A valine on a strand near the start of the target chain offers a binder two things at once: a greasy side chain to cover, and a stretch of backbone to lie alongside. The target is an RTX toxin-activating lysine-acyltransferase from Pseudomonadota, and the binder is a miniprotein of 69 residues. All the structures and binding effects described here come from computation, and none from experiment.

Target sequence: MENTKQVKVLTALESLGSIIFLAMNSPVHRNWLISDVETNFLPALSTGQCKIYFAGPERPIAFVTWAIVDDATHSKLLEDGITPHESKWASGKNLWFIDVVAPFGDSVMVIRDMRKNYFSGQNAYSIRRNTDGSIKRFQRWFNVR

Starting binder: MSKGWRFQLVSEDPDDVTPEANAGFNAMVRERLIERGLDPDDGGHLKLTREELAELVREFLEERRRAAQ

In silico complex, binder last:
């Protein structure tokens, strides 16, 4: 009677649609151009280095993307915060949460999931942005255990 | 550059989807696209319907269950 939740899969276009829906509800991302979706979100879909969270069958609530980059790409991210080309997303050892989009208040759940299930024991970096897209600050996460 | 992308396994419980499971599923899908003569790095991922993907998920989960025995 009681059992595990059903695991399902999104088609390619359903994943894109969920990400766009979430971005539209994000104060930071809602003003992006369609070309910004290509530059900033499609690398995550291409590499598979993303996760989309659902609260019900058609209720996406958050997504996260991550890259694990070489030292050169890491330094460039610290300089300009520009999403690296997809070829760099598995290029090294420096973990970055590139985007965390949780417009309905679920960012803590996302980070907890990533720490628990994906990157336990690692240091990580992320970028906090202002609504105009500029960098507010960089975050360092020590000993993600 | 035109590349295929990875499918996303999802669940209402985030603990049901692990990195290893998602990677394994995508590897299986890649093999099946190639067997069908499709290029997984050039649009092949767009040729699968929801129903085909659901069947592949069931097959993937069954294979994992058997391998755990």
């Amino acid at each position: 009677m009681e059992n595990t939740k059903q695991v399902k899969v999104l088609t390619a276009l359903e994943s894109l649609g969920s990400i766009i829906f979430l971005a539209m509800n994000s104060p930071v991302h809602r003003n992006w151009l369609i070309s910004d979706v290509e530059t900033n979100f499609l690398p995550a879909l291409s590499t598979g280095q993303c996760k989309i969270y659902f609260a019900g069958p058609e209720r996406p609530i958050a997504f996260v993307t991550w890259a694990i980059v070489d030292d050169a790409t890491h330094s460039k991210l610290l300089e300009d915060g520009i999403t690296p080309h997809e070829s760099k997303w598995a290029s090294g050892k420096n973990l970055w949460f590139i985007d965390v989009v949780a417009p309905f208040g679920d960012s803590v759940m996302v980070i907890r999931d990533m720490r628990k299930n994906y990157f336990s024991g690692q240091n990580a970096y992320s970028i906090r942005r202002n609504t105009d897209g500029s960098i507010k600050r960089f975050q360092r996460w020590f000993n993600v255990r | 550059m035109s590349k295929g992308w990875r499918f996303q396994l999802v669940s209402e419980d985030p603990d049901d989807v692990t990195p290893e499971a998602n990677a394994g599923f995508n590897a299986m899908v890649r093999e099946r696209l190639i067997e069908r003569g499709l290029d997984p790095d050039d649009g092949g991922h767009l040729k699968l319907t929801r129903e085909e993907l659901a069947e592949l998920v069931r097959e993937f989960l069954e294979e994992r269950r058997r391998a755990a025995q």

That valine is the target's V9. In the starting design, a short binder strand runs beside it, with binder Q8 and V10 making backbone hydrogen bonds to target L10 and K8. The loop before this strand rests on the target's helices, and the loop after it reaches toward target K51, Y53 and K116. Two binder helices add further contacts around target V7 and V9. Each mutant is made from the best design so far and compared with it.

The first mutant changes R to P at position 6, and by the model it is more likely to bind. In the loop before the binder's strand, R6 makes hydrogen bonds to the backbone of target L45 and S46 and lies against T47 and G48. Proline gives up those bonds and rests on target S46 and G48, while binder R50 gains a hydrogen bond to the backbone of target V9. The ring may hold the loop in a useful shape, repaying the lost bonds. P6 is carried forward.

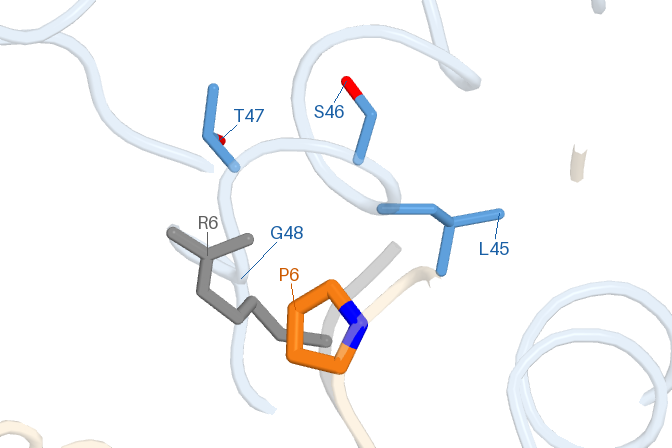
R to P at binder position 6 beside target L45, S46, T47 and G48, with the old side chain in gray, the new one in orange and the target's residues in blue. The close-ups each come from a single predicted structure, whose polar contacts are dashed; the text counts only contacts that most of the models share.

Changing W to F at position 5 together with E to R at position 12 makes predicted binding less likely. F5 touches the same target residues as W5, namely A12, L42, L45 and S46, but with a smaller ring. R12, just past the strand, keeps the glutamate's contact with target G56 and loses the one with A55. Binder V17 gains contacts with target K51 and Y118. Either change could be responsible for the setback, and neither is kept.

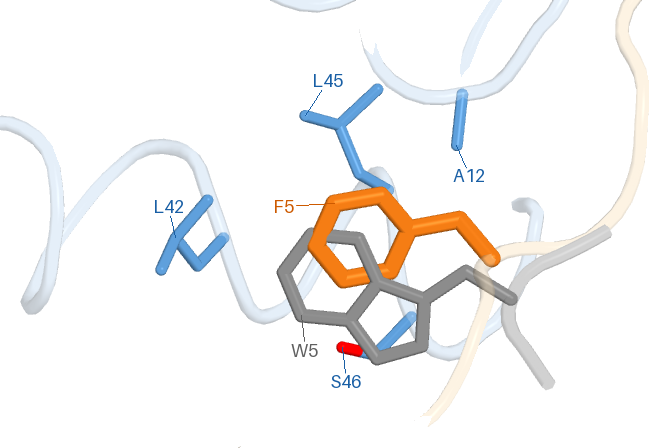
W to F at binder position 5, with target A12, L42, L45 and S46.

With L to P at position 9, the model finds binding far less likely. L9 sits in the middle of the binder's strand and lies against target V7 and V9, whereas the proline mutant has no reliable placement on the target. Proline lacks both leucine's reach and an amide hydrogen, and it fits poorly within strands, so it plausibly disturbs the side-chain fit and the backbone together. Leucine stays.

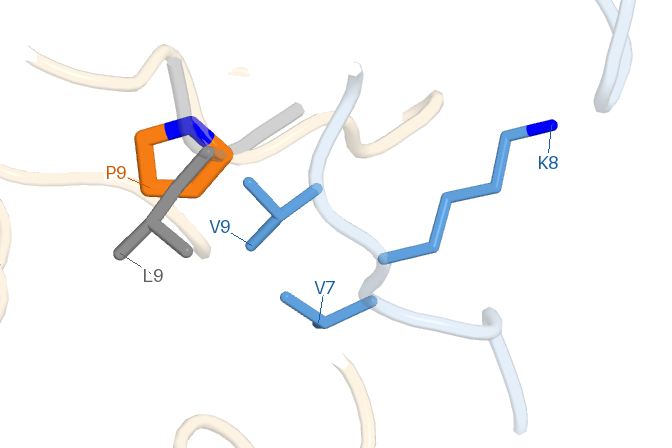
L to P at binder position 9, with target V7, K8 and V9.

A change of Q to D at position 8 also leaves the binder much less likely to bind, by the model. The strand's backbone bond to target L10 survives, and D8 even adds a hydrogen bond to target S15, but binder R50 loses its bond to the backbone of target V9. The side chain here lies near target L10, L45 and I52. A charge is costly to strip of water in such greasy surroundings, and the new bond probably cannot cover that cost. The change is dropped.

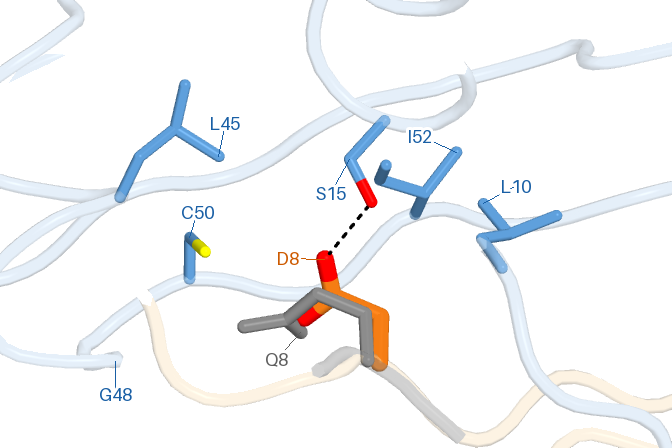
Q to D at binder position 8, with target L10, S15, L45, C50 and I52.

Next comes L to W at position 9, for which the computed likelihood of binding falls sharply. Tryptophan still touches target V7 and V9, and elsewhere binder K3 gains a salt bridge to target E86 and binder V17 meets target K51. However, binder L61 comes off target V7, and binder W5 off target S46. The large ring may crowd its neighbors. Taken with the proline result, this suggests that the position needs leucine's size and shape, and L9 remains.

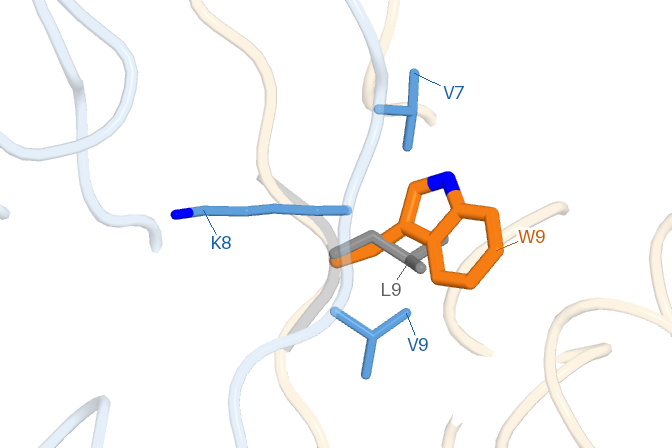
L to W at binder position 9, with target V7, K8 and V9.

The mutant with F to V at position 25 is far less likely to bind in the model. From the binder's first helix, F25 reaches target V9, while the shorter valine makes no lasting contact with the target. Binder L53 now touches target V9 and binder V17 gains contacts with target K51 and Y118, without rescuing the result. The ring probably completes the hydrophobic cover over V9, and valine is also less suited to a helix. F25 is retained.

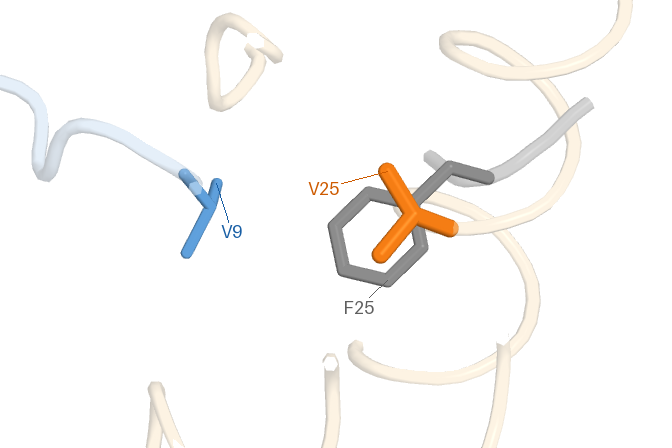
F to V at binder position 25, with target V9.

When the change is R to I at position 50, the modelled prospect of binding drops steeply. R50, on the second helix, forms a salt bridge with target E14 and a hydrogen bond to the backbone of target V9. Isoleucine can do neither, and the model cannot settle on how this mutant meets the target. The long, charged side chain appears to fasten the helix beside the paired strands, so it is kept.

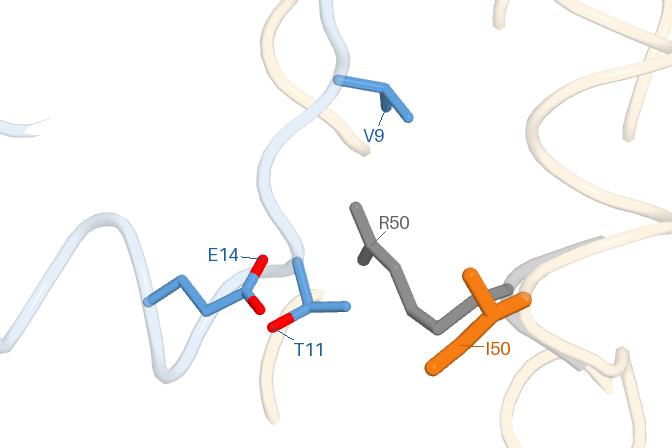
R to I at binder position 50, with the mutant laid onto the earlier design's pose near target V9, T11 and E14.

Changing Q to L at position 8 gives a binder that the model rates more likely to bind. The backbone bond to target L10 is preserved, and the leucine now nestles against target C50 and I52. Farther along, binder T18 comes into contact with target N117. Glutamine, aspartate and leucine all make the same backbone bond, so the side chain seems to decide: this patch appears to reward a nonpolar group and penalize a negative charge. L8 joins P6 in the best design so far.

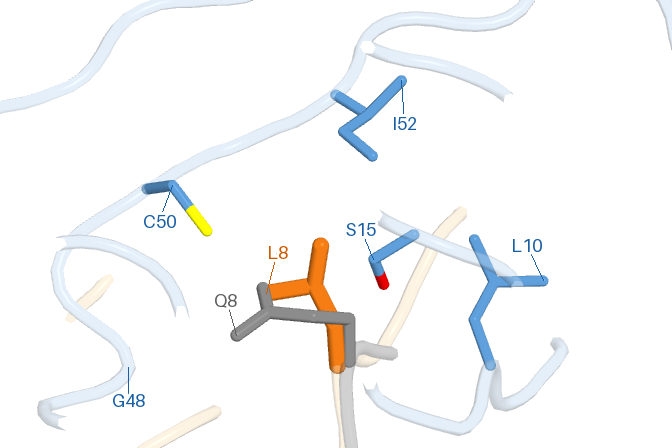
Q to L at binder position 8, with target L10, S15, G48, C50 and I52.

With P to S at position 14, binding becomes less likely by the model. In the loop after the strand, P14 makes a backbone hydrogen bond to target K51 and leans on Y53 and D113. Serine keeps the K51 and Y53 contacts but not the one with D113, and binder T18 parts from target N117. A more flexible loop may hold these outlying contacts less well. Proline stays.

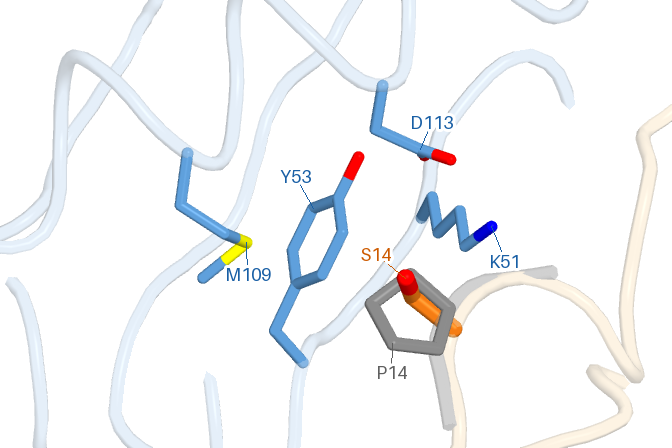
P to S at binder position 14, with target K51, Y53, M109 and D113.

For P to V at position 19, the prediction is that binding is far less likely. P19, at the start of the first helix, sits against target W66 and Y118, and with valine there the binder finds no dependable position on the target. Proline rings pack well against aromatic side chains and suit the first turn of a helix. Valine is nonpolar too, but presumably cannot supply that shape or backbone restraint, and it is not adopted.

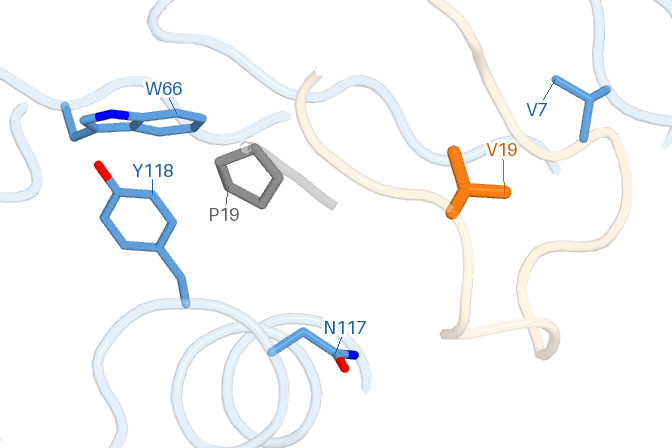
P to V at binder position 19, with the mutant laid onto the earlier design's pose near target V7, W66, N117 and Y118.

The next mutant combines M to F at position 28 with A to E at position 54, and it is more likely to bind, by the model. The positions lie in the first and second helices respectively, and neither keeps up a contact with the target before or after. The contacts therefore do not explain the gain. An effect on the binder's own fold is possible, but cannot be assigned to either change alone. Both are carried forward.

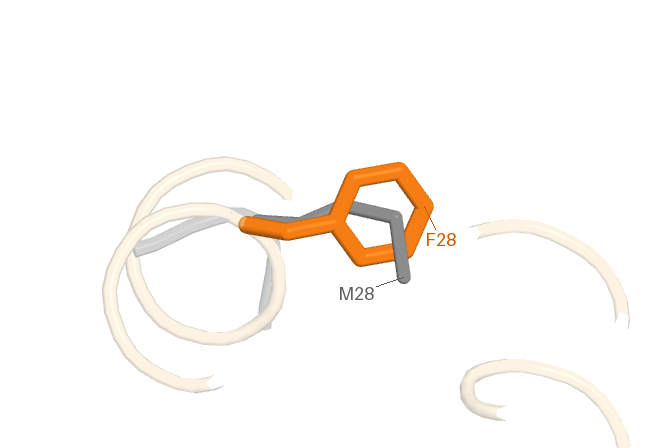
M to F at binder position 28, with no target residue close enough to be drawn.

On this new background, P to S at position 14 again lowers the predicted likelihood of binding. As before, serine holds on to target K51 and Y53 and loses D113. Binder T18 leaves target N117, and this time binder D16 also leaves target V7. The repeat supports the idea that proline organizes the surrounding loop, and P14 remains.

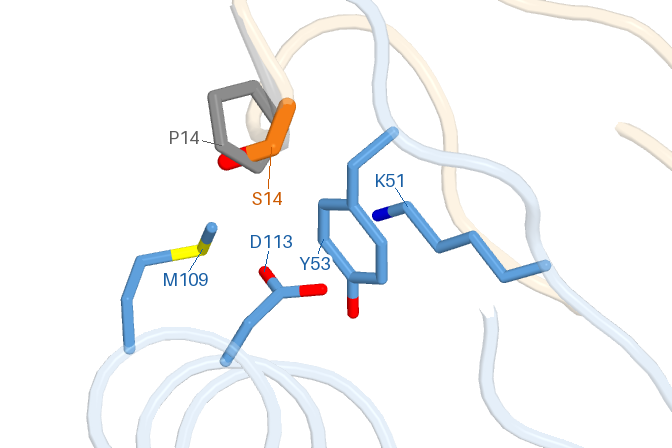
P to S at binder position 14, with target K51, Y53, M109 and D113.

Pairing P to S at position 14 with Q to R at position 69 makes the binder far less likely to bind, according to the model. S14 once more lacks the contact with target D113, and binder D16 loses target V7. Position 69, the end of the binder chain, has no regular target contact as either residue. The drop exceeds that for serine alone, which suggests that R69 adds to it here, though the contacts do not show how. Neither change is kept.

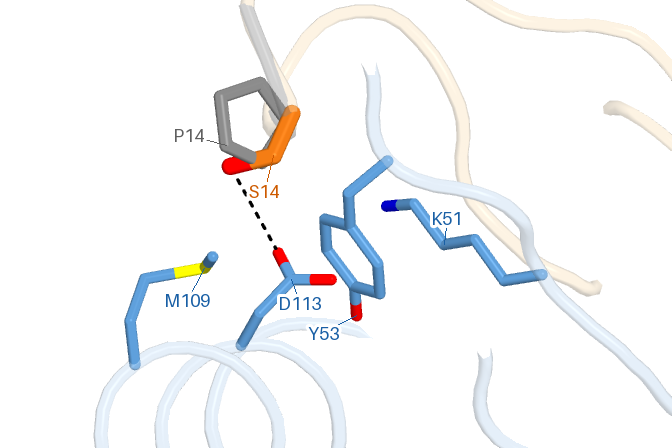
P to S at binder position 14 in the double mutant, with target K51, Y53, M109 and D113.

After a change of E to R at position 55, the model finds binding about as likely as before. This position on the second helix does not engage the target with either side chain, which may be why even a reversal of charge matters little. E55 stays.

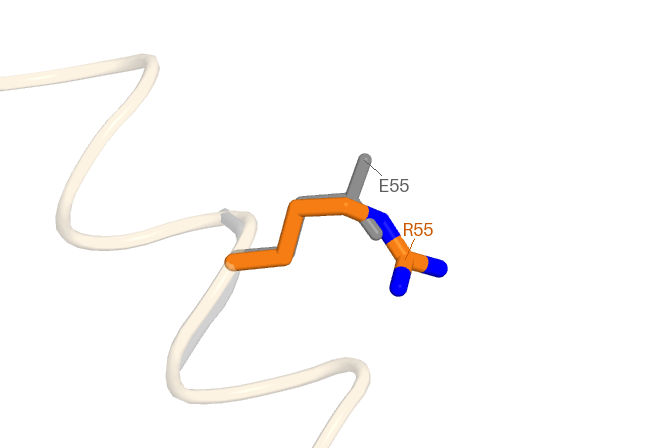
E to R at binder position 55, with no target residue close enough to be drawn.

The mutant with V to A at position 57 is less likely to bind, by the model. V57 presses on target V9 from the second helix, whereas alanine only grazes it. Binder L9 also loses its contact with target V9, and binder P14 its contact with target D113. Trimming this side chain seems to loosen the cluster around the target's valine, so V57 is retained.

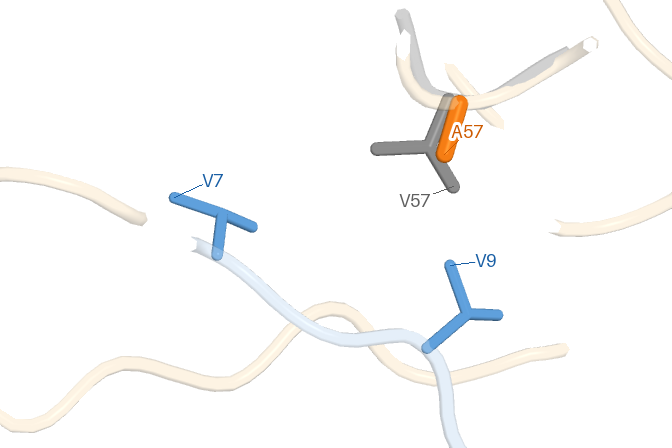
V to A at binder position 57, with target V7 and V9.

Changing L to I at position 48 leaves the computed likelihood of binding essentially unchanged. The residue lies in the loop before the second helix, and neither isomer stays in touch with the target. So mild a swap probably asks little of the fold, and L48 is kept.

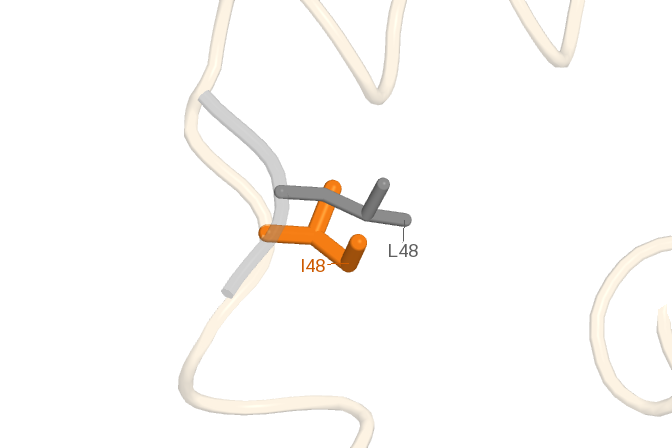
L to I at binder position 48, with no target residue close enough to be drawn.

The best design overall carries R to P at position 6, Q to L at position 8, M to F at position 28 and A to E at position 54. By the model it is far more likely to bind than the starting design, and its interface is predicted with confidence.

Final binder: MSKGWPFLLVSEDPDDVTPEANAGFNAFVRERLIERGLDPDDGGHLKLTREELEELVREFLEERRRAAQ

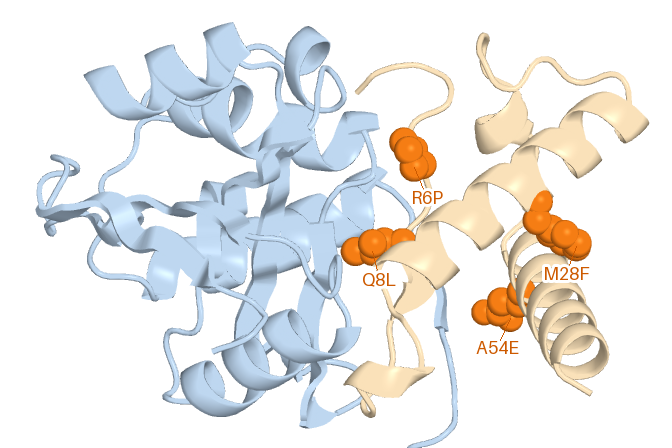
The whole final complex, with the target in pale blue, the binder in pale orange and the side chains that differ from the start as orange spheres.

For this target, the predictions favor a binder strand paired with the backbone of target K8 and L10, surrounded by closely fitted nonpolar side chains. Leucine at binder position 8 suits target C50 and I52, and leucine at 9 suits target V7 and V9. An aromatic ring at 25 and valine at 57 help enclose target V9, while arginine at 50 links that residue's backbone to target E14. Prolines are favored at binder position 6 against target S46 and G48, at 14 against Y53 and D113, and at 19 against W66 and Y118. Binder W5 covers the patch around target L42 and L45, though its contribution is not isolated, and F28 and E54 are supported only as a pair.

The predictions argue against a negative charge at binder position 8, proline or a bulky ring at 9, smaller side chains at 25 and 57, and giving up the arginine at 50 or the prolines at 14 and 19. Positions 48 and 55 tolerate the changes tried, with no predicted gain.